The target is pectinesterase from Mesangiospermae, and the binder is a minibinder of 85 residues.

Target sequence: MAIFHNCQFDGYQDTLYVHTYRQFYRDCTITGTIDFIFGDASSVFQNCKMIVRKLMANQACMVTAQGRKDRRGVGAIVMQNCEIRAENEFISAQPAINAYLGRPWKEFSRTIIMQSLIDGFIEPQGWSVWAGDFALNTLFYAEYENREIGANSNNRVNWRGYKKN

Starting binder: MKVTINKLADDRIEIAVQFHDPETGRDRTAVAIVGLADDPNSLVRANILDELGRAVPFELRRGELRVPQRTFTLHDDGTVTDERR

Predicted starting complex, target first:
Amino acid sequence: MAIFHNCQFDGYQDTLYVHTYRQFYRDCTITGTIDFIFGDASSVFQNCKMIVRKLMANQACMVTAQGRKDRRGVGAIVMQNCEIRAENEFISAQPAINAYLGRPWKEFSRTIIMQSLIDGFIEPQGWSVWAGDFALNTLFYAEYENREIGANSNNRVNWRGYKKN
Amino acid sequence: MKVTINKLADDRIEIAVQFHDPETGRDRTAVAIVGLADDPNSLVRANILDELGRAVPFELRRGELRVPQRTFTLHDDGTVTDERR
């Protein structure tokens, strides 16, 4: 198993493509704008900081875009004890920029965020579509024991694939 | 453990971590690809550990990606060799 410890990855769109196999990220900082952690590796992020940056286009920011292509795939993005924050330029942008925890790059997209800080800039729906109703019934998205204002799940999407408590 | 850095584009590197998986007895490769900001000082800092906690550290800025491939080999005695090709 590859262990990425205390790494720093600074980018905008598509900053970190977790492409193959099992990968473990501990104490890392990843910054980006659109789909900035994506792919279908079996990836776990522990005690990491995900920093949303201001983009200059009329587009929303997406922390993740998990890419599991079929039901039997073993890939996932799992975040445990992480922080989802934004840089000051994002927070103060006018007009305000929308940001989401993720969207489904592939039909069986699977992302789990647990025991993590989710700051208040994340949209109440939490998750964004990729296109139309693609993957909304087949994805597996879950949030468990997260904290801070953005962790309030009362107004999350009502997709079949989104797992409430 | 062997860590190979491949330059895929001016703004994109591949980090391939090759290791022996003791559960299966096979060699495996984990691949991550990092997209750098459009800034010559954009930074990738990495510290890749084996199962014993021994590390392969490296730091690359976008302006420093001049060679197509760089390979770090972590040896059994804990030393690291750095080869450029």
């Amino acid at each position: 198993m590859a262990i990425f410890h205390n790494c720093q990855f600074d980018g905008y769109q598509d900053t970190l493509y977790v492409h193959t196999y099992r990968q473990f990220y501990r104490d890392c900082t990843i910054t980006g704008t659109i789909d900035f952690i994506f792919g279908d590796a079996s990836s776990v992020f522990q005690n990491c900081k995900m920093i949303v940056r201001k983009l200059m286009a009329n587009q929303a920011c997406m922390v993740t875009a998990q890419g599991r292509k079929d039901r039997r795939g073993v890939g996932a993005i799992v975040m445990q004890n992480c922080e989802i924050r934004a840089e000051n330029e994002f927070i103060s942008a006018q007009p305000a920029i929308n940001a989401y925890l993720g969207r489904p790059w592939k039909e069986f997209s699977r992302t789990i965020i647990m025991q993590s800080l989710i700051d208040g800039f994340i949209e109440p729906q939490g998750w964004s579509v990729w296109a139309g109703d693609f993957a909304l019934n087949t994805l597996f998205y879950a949030e468990y024991e997260n904290r801070e204002i953005g962790a309030n799940s009362n107004n999350r999407v009502n997709w079949r694939g989104y797992k409430k408590n | 453990m062997k860590v190979t850095i491949n330059k895929l584009a001016d703004d994109r590197i591949e980090i391939a971590v090759q290791f022996h998986d003791p559960e299966t007895g096979r060699d495996r490769t984990a691949v991550a690809i990092v997209g750098l900001a459009d800034d010559p000082n954009s930074l990738v800092r990495a510290n890749i550990l084996d199962e014993l906690g021994r590390a392969v550290p490296f730091e690359l800025r976008r302006g420093e990606l001049r060679v197509p491939q760089r390979t770090f080999t972590l040896h059994d005695d804990g030393t690291v060799t750095d080869e450029r090709r």

Every structure here is a model, and whether a change helps, hurts or makes no difference to binding was likewise decided by computation, not by experiment.

Take the starting binder as the working design and make two changes together, G35N on its third strand and N47I on its fourth. Do they raise, lower or preserve binding to the target? They are predicted to lower it. In the working design, G35 pairs backbone to backbone with the target's T15, and N47 does the same with the target's H5 while its side chain also hydrogen-bonds to H5. In the mutant both backbone pairings survive. N35 even adds a side-chain hydrogen bond to the backbone of the target's D14 and packs against that residue. I47, however, can only pack on H5, because its side chain has no polar group to bond with. That loss may outweigh the gain at 35, but the two changes came together and neither can be blamed alone. The working design stays as it was.

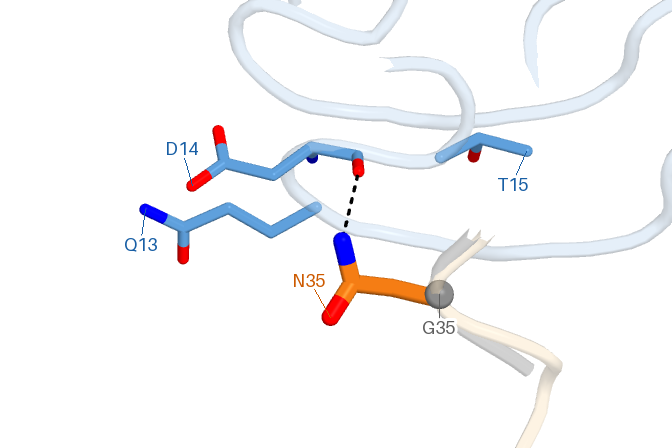
Close-up of G35N, with the old side chain in gray, the new one in orange and the target's Q13, D14 and T15 in blue. In every panel, a dashed line is a polar contact in that particular model; the description keeps to bonds found in a majority of the models.

Now change position 47 by itself. Is the interaction with the target likely to be reinforced by N47L? No, it is likely undermined, and by a large margin in the prediction. L47 keeps the backbone pairing with the target's H5 but loses the side-chain hydrogen bond that N47 made there. Elsewhere, the binder's S42 also loses its side-chain hydrogen bond to the backbone of the target's D10. A plausible reading is that a purely nonpolar side chain cannot replace asparagine's polar contact with H5. N47 is kept.

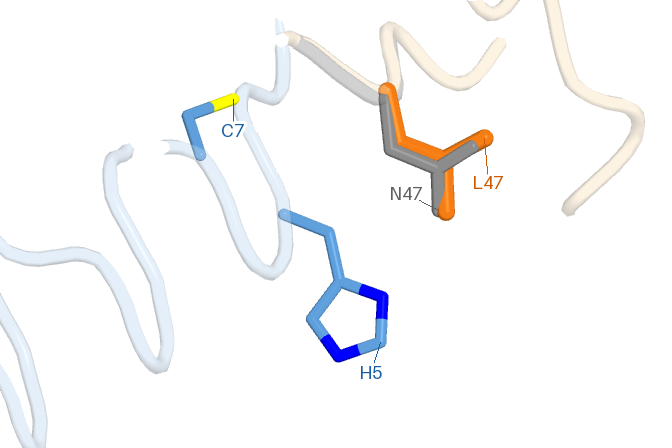
Close-up of N47L, with the target's H5 and C7.

Is the N47Y mutant worse at binding than the working design? Yes, much worse, according to the prediction. Tyrosine does carry a polar hydroxyl, but it is far larger than asparagine, and the model no longer places the binder with any confidence. With no dependable pose, there are no new contacts to compare with N47's bonds to the target's H5. The size of the ring is a reasonable suspect, though only an inference. N47 remains.

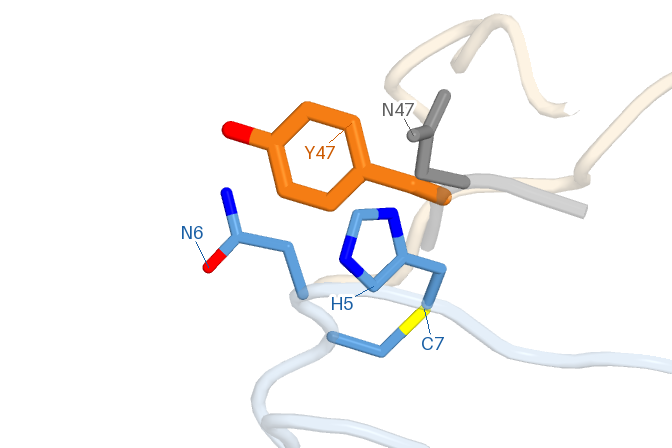
Close-up of N47Y, with the target's H5, N6 and C7.

Does the T29V mutant, changed on the third strand, show enhanced affinity over the working design? Yes, it is predicted to be enhanced, by a clear step. The listed contact is the same before and after: the backbone of residue 29 hydrogen-bonds to the target's T20. The threonine side chain had no recorded contact with the target, so losing its hydroxyl gives up nothing visible, but the contacts do not explain the gain either. V29 is carried forward into the working design.

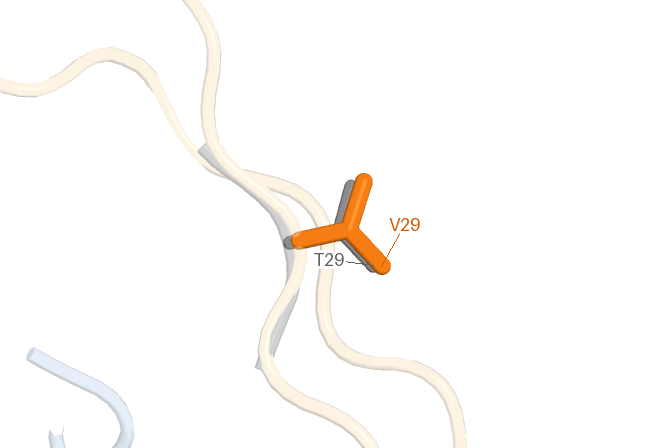
Close-up of T29V, where no target residue is close enough to be drawn.

Next to it on the same strand is R28. Does R28W raise, lower or preserve binding to the target? It is predicted to lower it greatly. Both side chains pack on the target's Y21, and in the mutant the binder's N47 even picks up a side-chain hydrogen bond to the target's H5. On contacts alone, then, the drop is unexplained. What clearly changes is the chemistry: a positive charge is replaced by a large, neutral aromatic group, and that may suit this spot poorly. R28 stays.

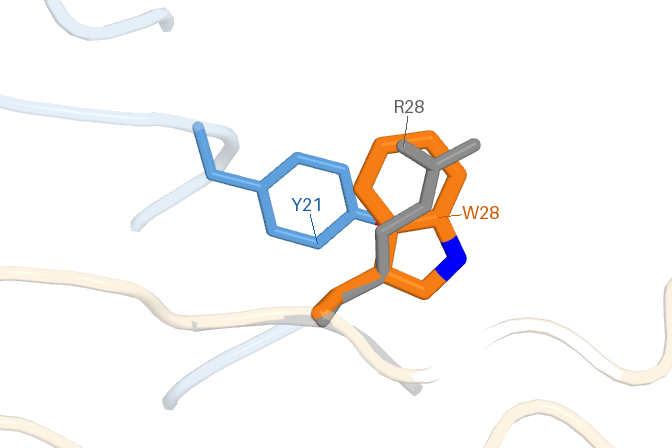
Close-up of R28W, with the target's Y21.

Is the interaction with the target likely to be reinforced by A37L, a change in the loop after the third strand? No, it is likely undermined, to a plain extent in the prediction. A37 packs on the target's G11 and Y12, whereas L37 holds no lasting contact with the target. Leucine is bulkier than alanine, and there may be too little room for it here. The working design keeps A37.

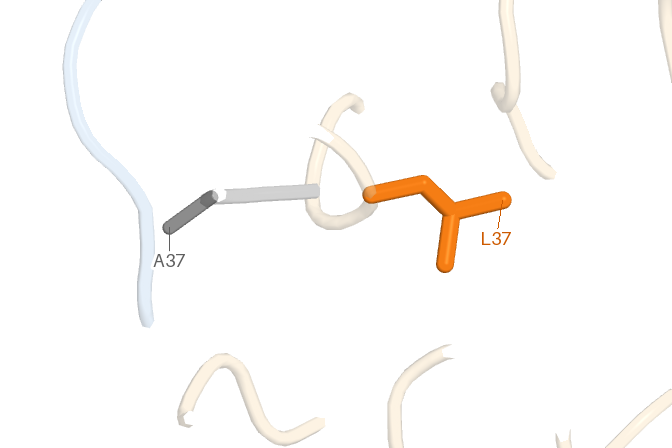
Close-up of A37L, with the old binder laid onto the new pose and no target residue close enough to be drawn.

Consider a double mutant, F19L on the second strand with V29T, which puts the original threonine back at 29. Is it worse at binding than the working design? Yes, far worse by prediction, and its pose is not reliable. In the working design, F19 packs on the target's M1 and Y21, and the backbone of V29 bonds to T20. Returning to T29 should cost something, since T29V was predicted to help. The drop here looks larger than that earlier step, so losing the aromatic ring at 19 may add to it, but F19L was never tried alone. Both F19 and V29 are retained.

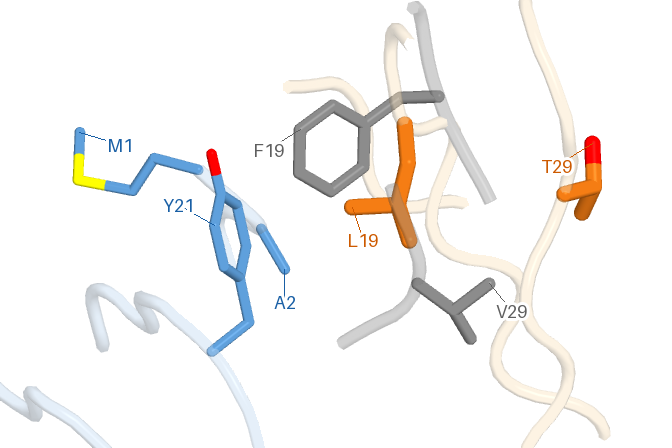
Close-up of F19L and V29T, with the mutant laid onto the earlier design's pose and the target's M1, A2 and Y21 shown.

Does the I15V mutant, also on the second strand, show enhanced affinity over the working design? No, it is predicted to be diminished, plainly though not drastically. I15 makes only marginal contact with the target's F4 and F9, and the shorter V15 reaches F4 alone. Valine offers less nonpolar surface to these two aromatic residues, which is a likely reason for the loss. I15 stays.

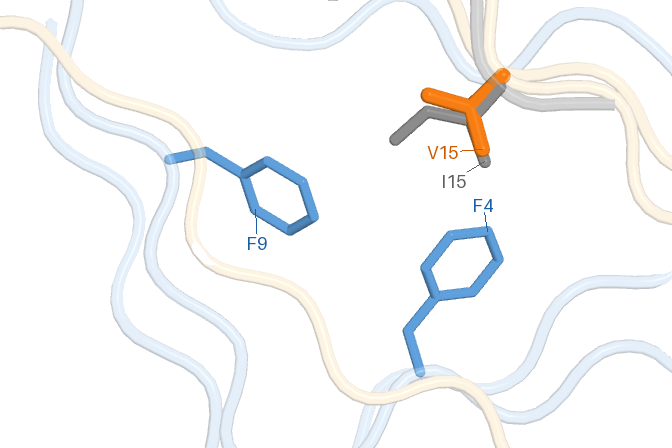
Close-up of I15V, with the target's F4 and F9.

On the same strand, does R12I raise, lower or preserve binding to the target? The prediction is that it lowers it sharply. R12 sits at the fringe of the interface, just within reach of the target's Q13 and D14. Isoleucine removes a positive charge beside the negatively charged D14, which may be part of the cost. The mutant has no trustworthy pose, so its own contacts cannot be read. R12 is kept.

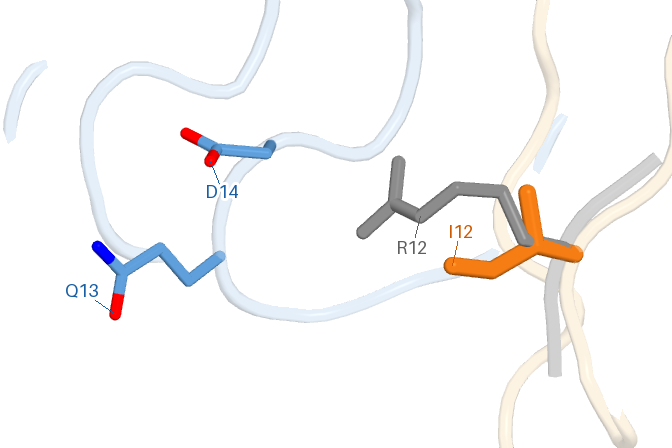
Close-up of R12I, with the target's Q13 and D14.

Is the interaction with the target likely to be reinforced by G35A and A46Q, made together on the third and fourth strands? No, it is likely undermined, with a large predicted loss and no settled pose. In the working design, G35 pairs through its backbone with the target's T15, and A46 lies lightly against the target's C7. Both changes add bulk, and A46Q also adds polarity. Either could be responsible, and this mutant cannot separate them. The working design is unchanged.

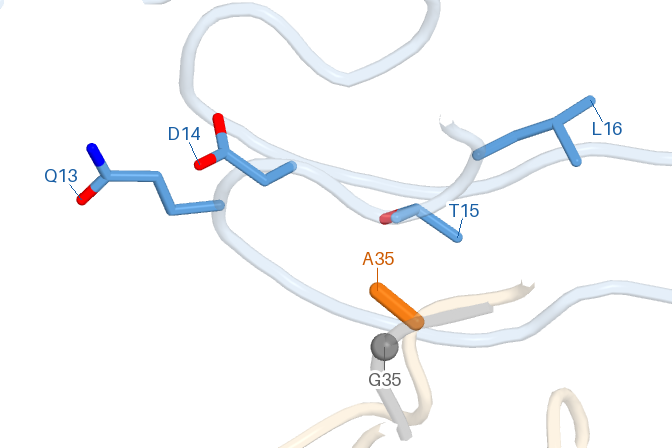
Close-up of G35A, with the mutant laid onto the earlier design's pose and the target's Q13, D14, T15 and L16 shown.

Return to position 29. Is the V29F mutant worse at binding than the working design? Yes, much worse, the prediction says. The backbone hydrogen bond to the target's T20 survives, as it did when threonine became valine, so the contacts again fail to account for the result. Phenylalanine is much larger than either of those residues, and its bulk may be the problem. V29 holds its place.

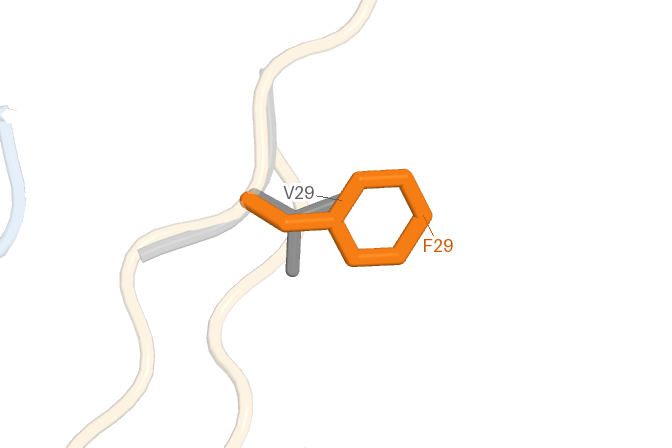
Close-up of V29F, where no target residue is close enough to be drawn.

Does the A46D mutant, with a single change on the fourth strand, show enhanced affinity over the working design? No, it is predicted to be greatly diminished, and the binder's placement becomes uncertain. A46 is a small, nonpolar residue lying lightly against the target's C7. Aspartate brings a negative charge to that spot with no evident partner, a likely reason for the loss. A46 stays.

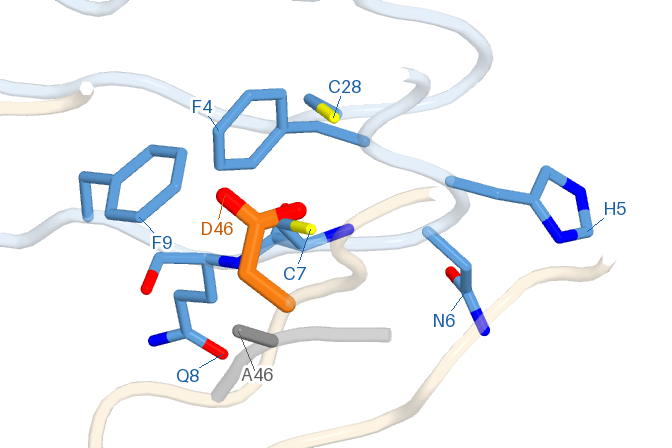
Close-up of A46D, with the mutant laid onto the earlier design's pose and the target's F4, H5, N6, C7, Q8, F9 and C28 shown.

Does V34A, on the third strand, raise, lower or preserve binding to the target? It is predicted to lower it by a wide margin. Alanine still packs on the target's F9, as valine did, and the binder's A46 now packs on C7. The list of contacts therefore looks no poorer. But alanine is smaller and covers less of F9's ring, which may be where the loss lies. V34 remains in the working design.

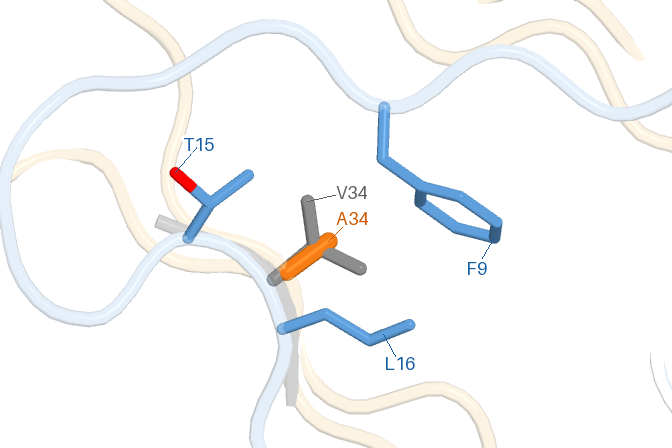
Close-up of V34A, with the target's F9, T15 and L16.

Two residues earlier on that strand, is the interaction with the target likely to be reinforced by A32V? Yes, it is likely reinforced, by a clear predicted step. A32 only grazes the target's F4, L16, Y17, Q23 and Y25, while V32 packs firmly on F4, L16 and V18. The binder's N47 also gains a side-chain hydrogen bond to the backbone of H5. The added nonpolar surface suits this greasy patch, which probably explains much of the gain. V32 joins V29 in the working design.

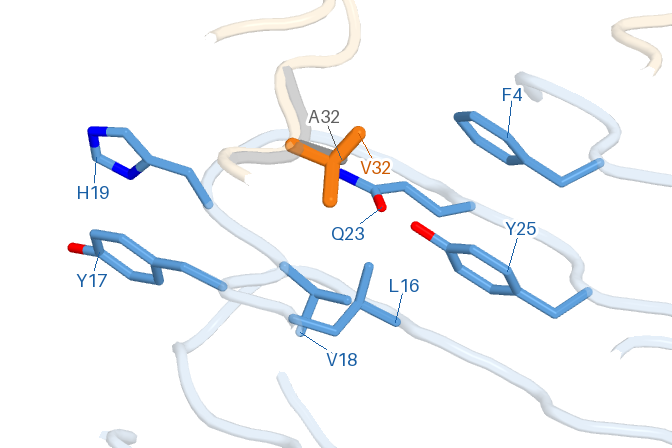
Close-up of A32V, with the target's F4, L16, Y17, V18, H19, Q23 and Y25.

Is the L43H mutant, changed on the fourth strand, worse at binding than the working design? No, the two are predicted to be comparable. H43 keeps the backbone pairing with the target's D10 but gives up L43's packing on Q8. Farther off, V32 no longer packs on V18 and the binder's D39 loses its salt bridge with the target's R53, while the backbone of N41 gains a hydrogen bond to R53. The losses look more numerous than the gains, so the contacts do not fully explain the near tie. With no predicted advantage, H43 is not adopted.

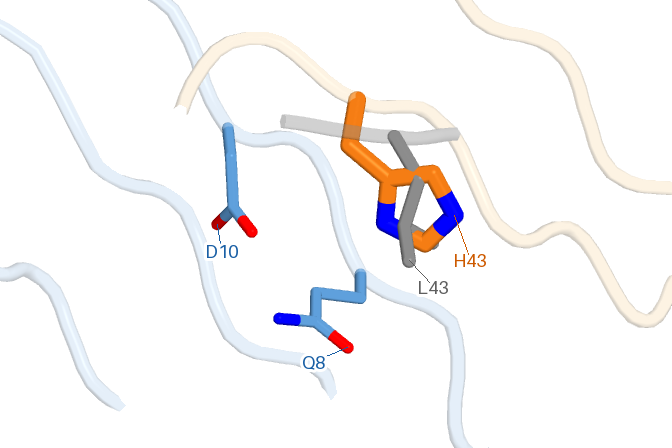
Close-up of L43H, with the target's Q8 and D10.

Finally, does a mutant with L36F and S42A, both in loops, show enhanced affinity over the working design? Yes, it is predicted to be enhanced, by a clear step. F36 grazes the target's D10 and G11, where L36 touched only D10. A42 still grazes D10 but no longer reaches R53, and the binder's L43 stops packing on Q8. These shifts are small and mixed, so they do not explain the gain, and the two changes cannot be credited separately. Both are carried forward.

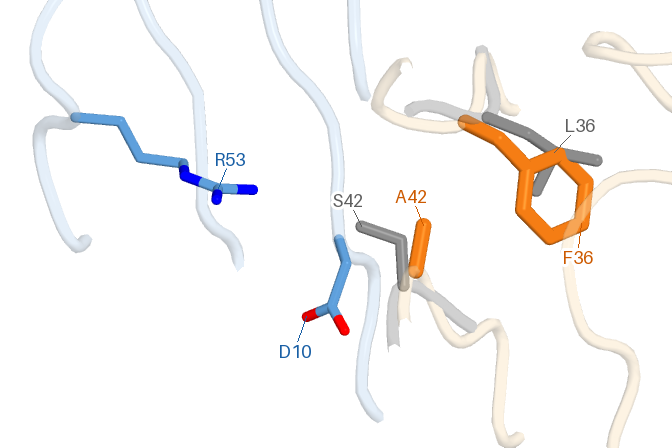
Close-up of S42A and L36F, with the target's D10 and R53.

This last mutant is the best design overall. It carries T29V, A32V, L36F and S42A, and is predicted to bind far better than the starting binder.

Final binder: MKVTINKLADDRIEIAVQFHDPETGRDRVAVVIVGFADDPNALVRANILDELGRAVPFELRRGELRVPQRTFTLHDDGTVTDERR

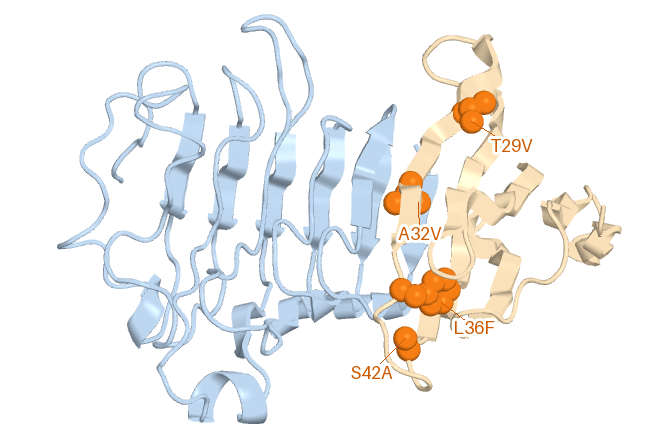
The whole final complex, with the target in pale blue, the binder in pale orange and the side chains that differ from the start as orange spheres.

What, then, does this target want from a binder? The predictions favor two binder strands that pair with it through their backbones: V31, I33 and G35 on the third strand, facing the target's H19, T20, Y17 and T15, and L43, R45, N47 and L49 on the fourth, facing D10, Q8, H5 and I3. Between these pairings, nonpolar side chains should cover the target's greasy patch. V32 meets F4, L16 and V18, V34 and V44 meet F9, and I48 meets F4. Trimming V34 or I15 is predicted to hurt, while filling out position 32 is predicted to help.

Other positions are particular about size or polarity. Position 29 favors valine over threonine and tolerates phenylalanine badly. Position 47 favors asparagine over leucine or tyrosine, although in the final model it meets H5 only through its backbone. Position 46 should stay small and uncharged, and A37 should stay small. Arginine is favored at 28, beside Y21, and at 12, near D14. Keeping F19 against M1, A2 and Y21, and glycine at 35, is the cautious choice, since replacements there were tried only alongside other changes. Position 43 appears more forgiving, with leucine and histidine predicted to be about equal. F36 and A42 are best kept as a pair until each is tested alone.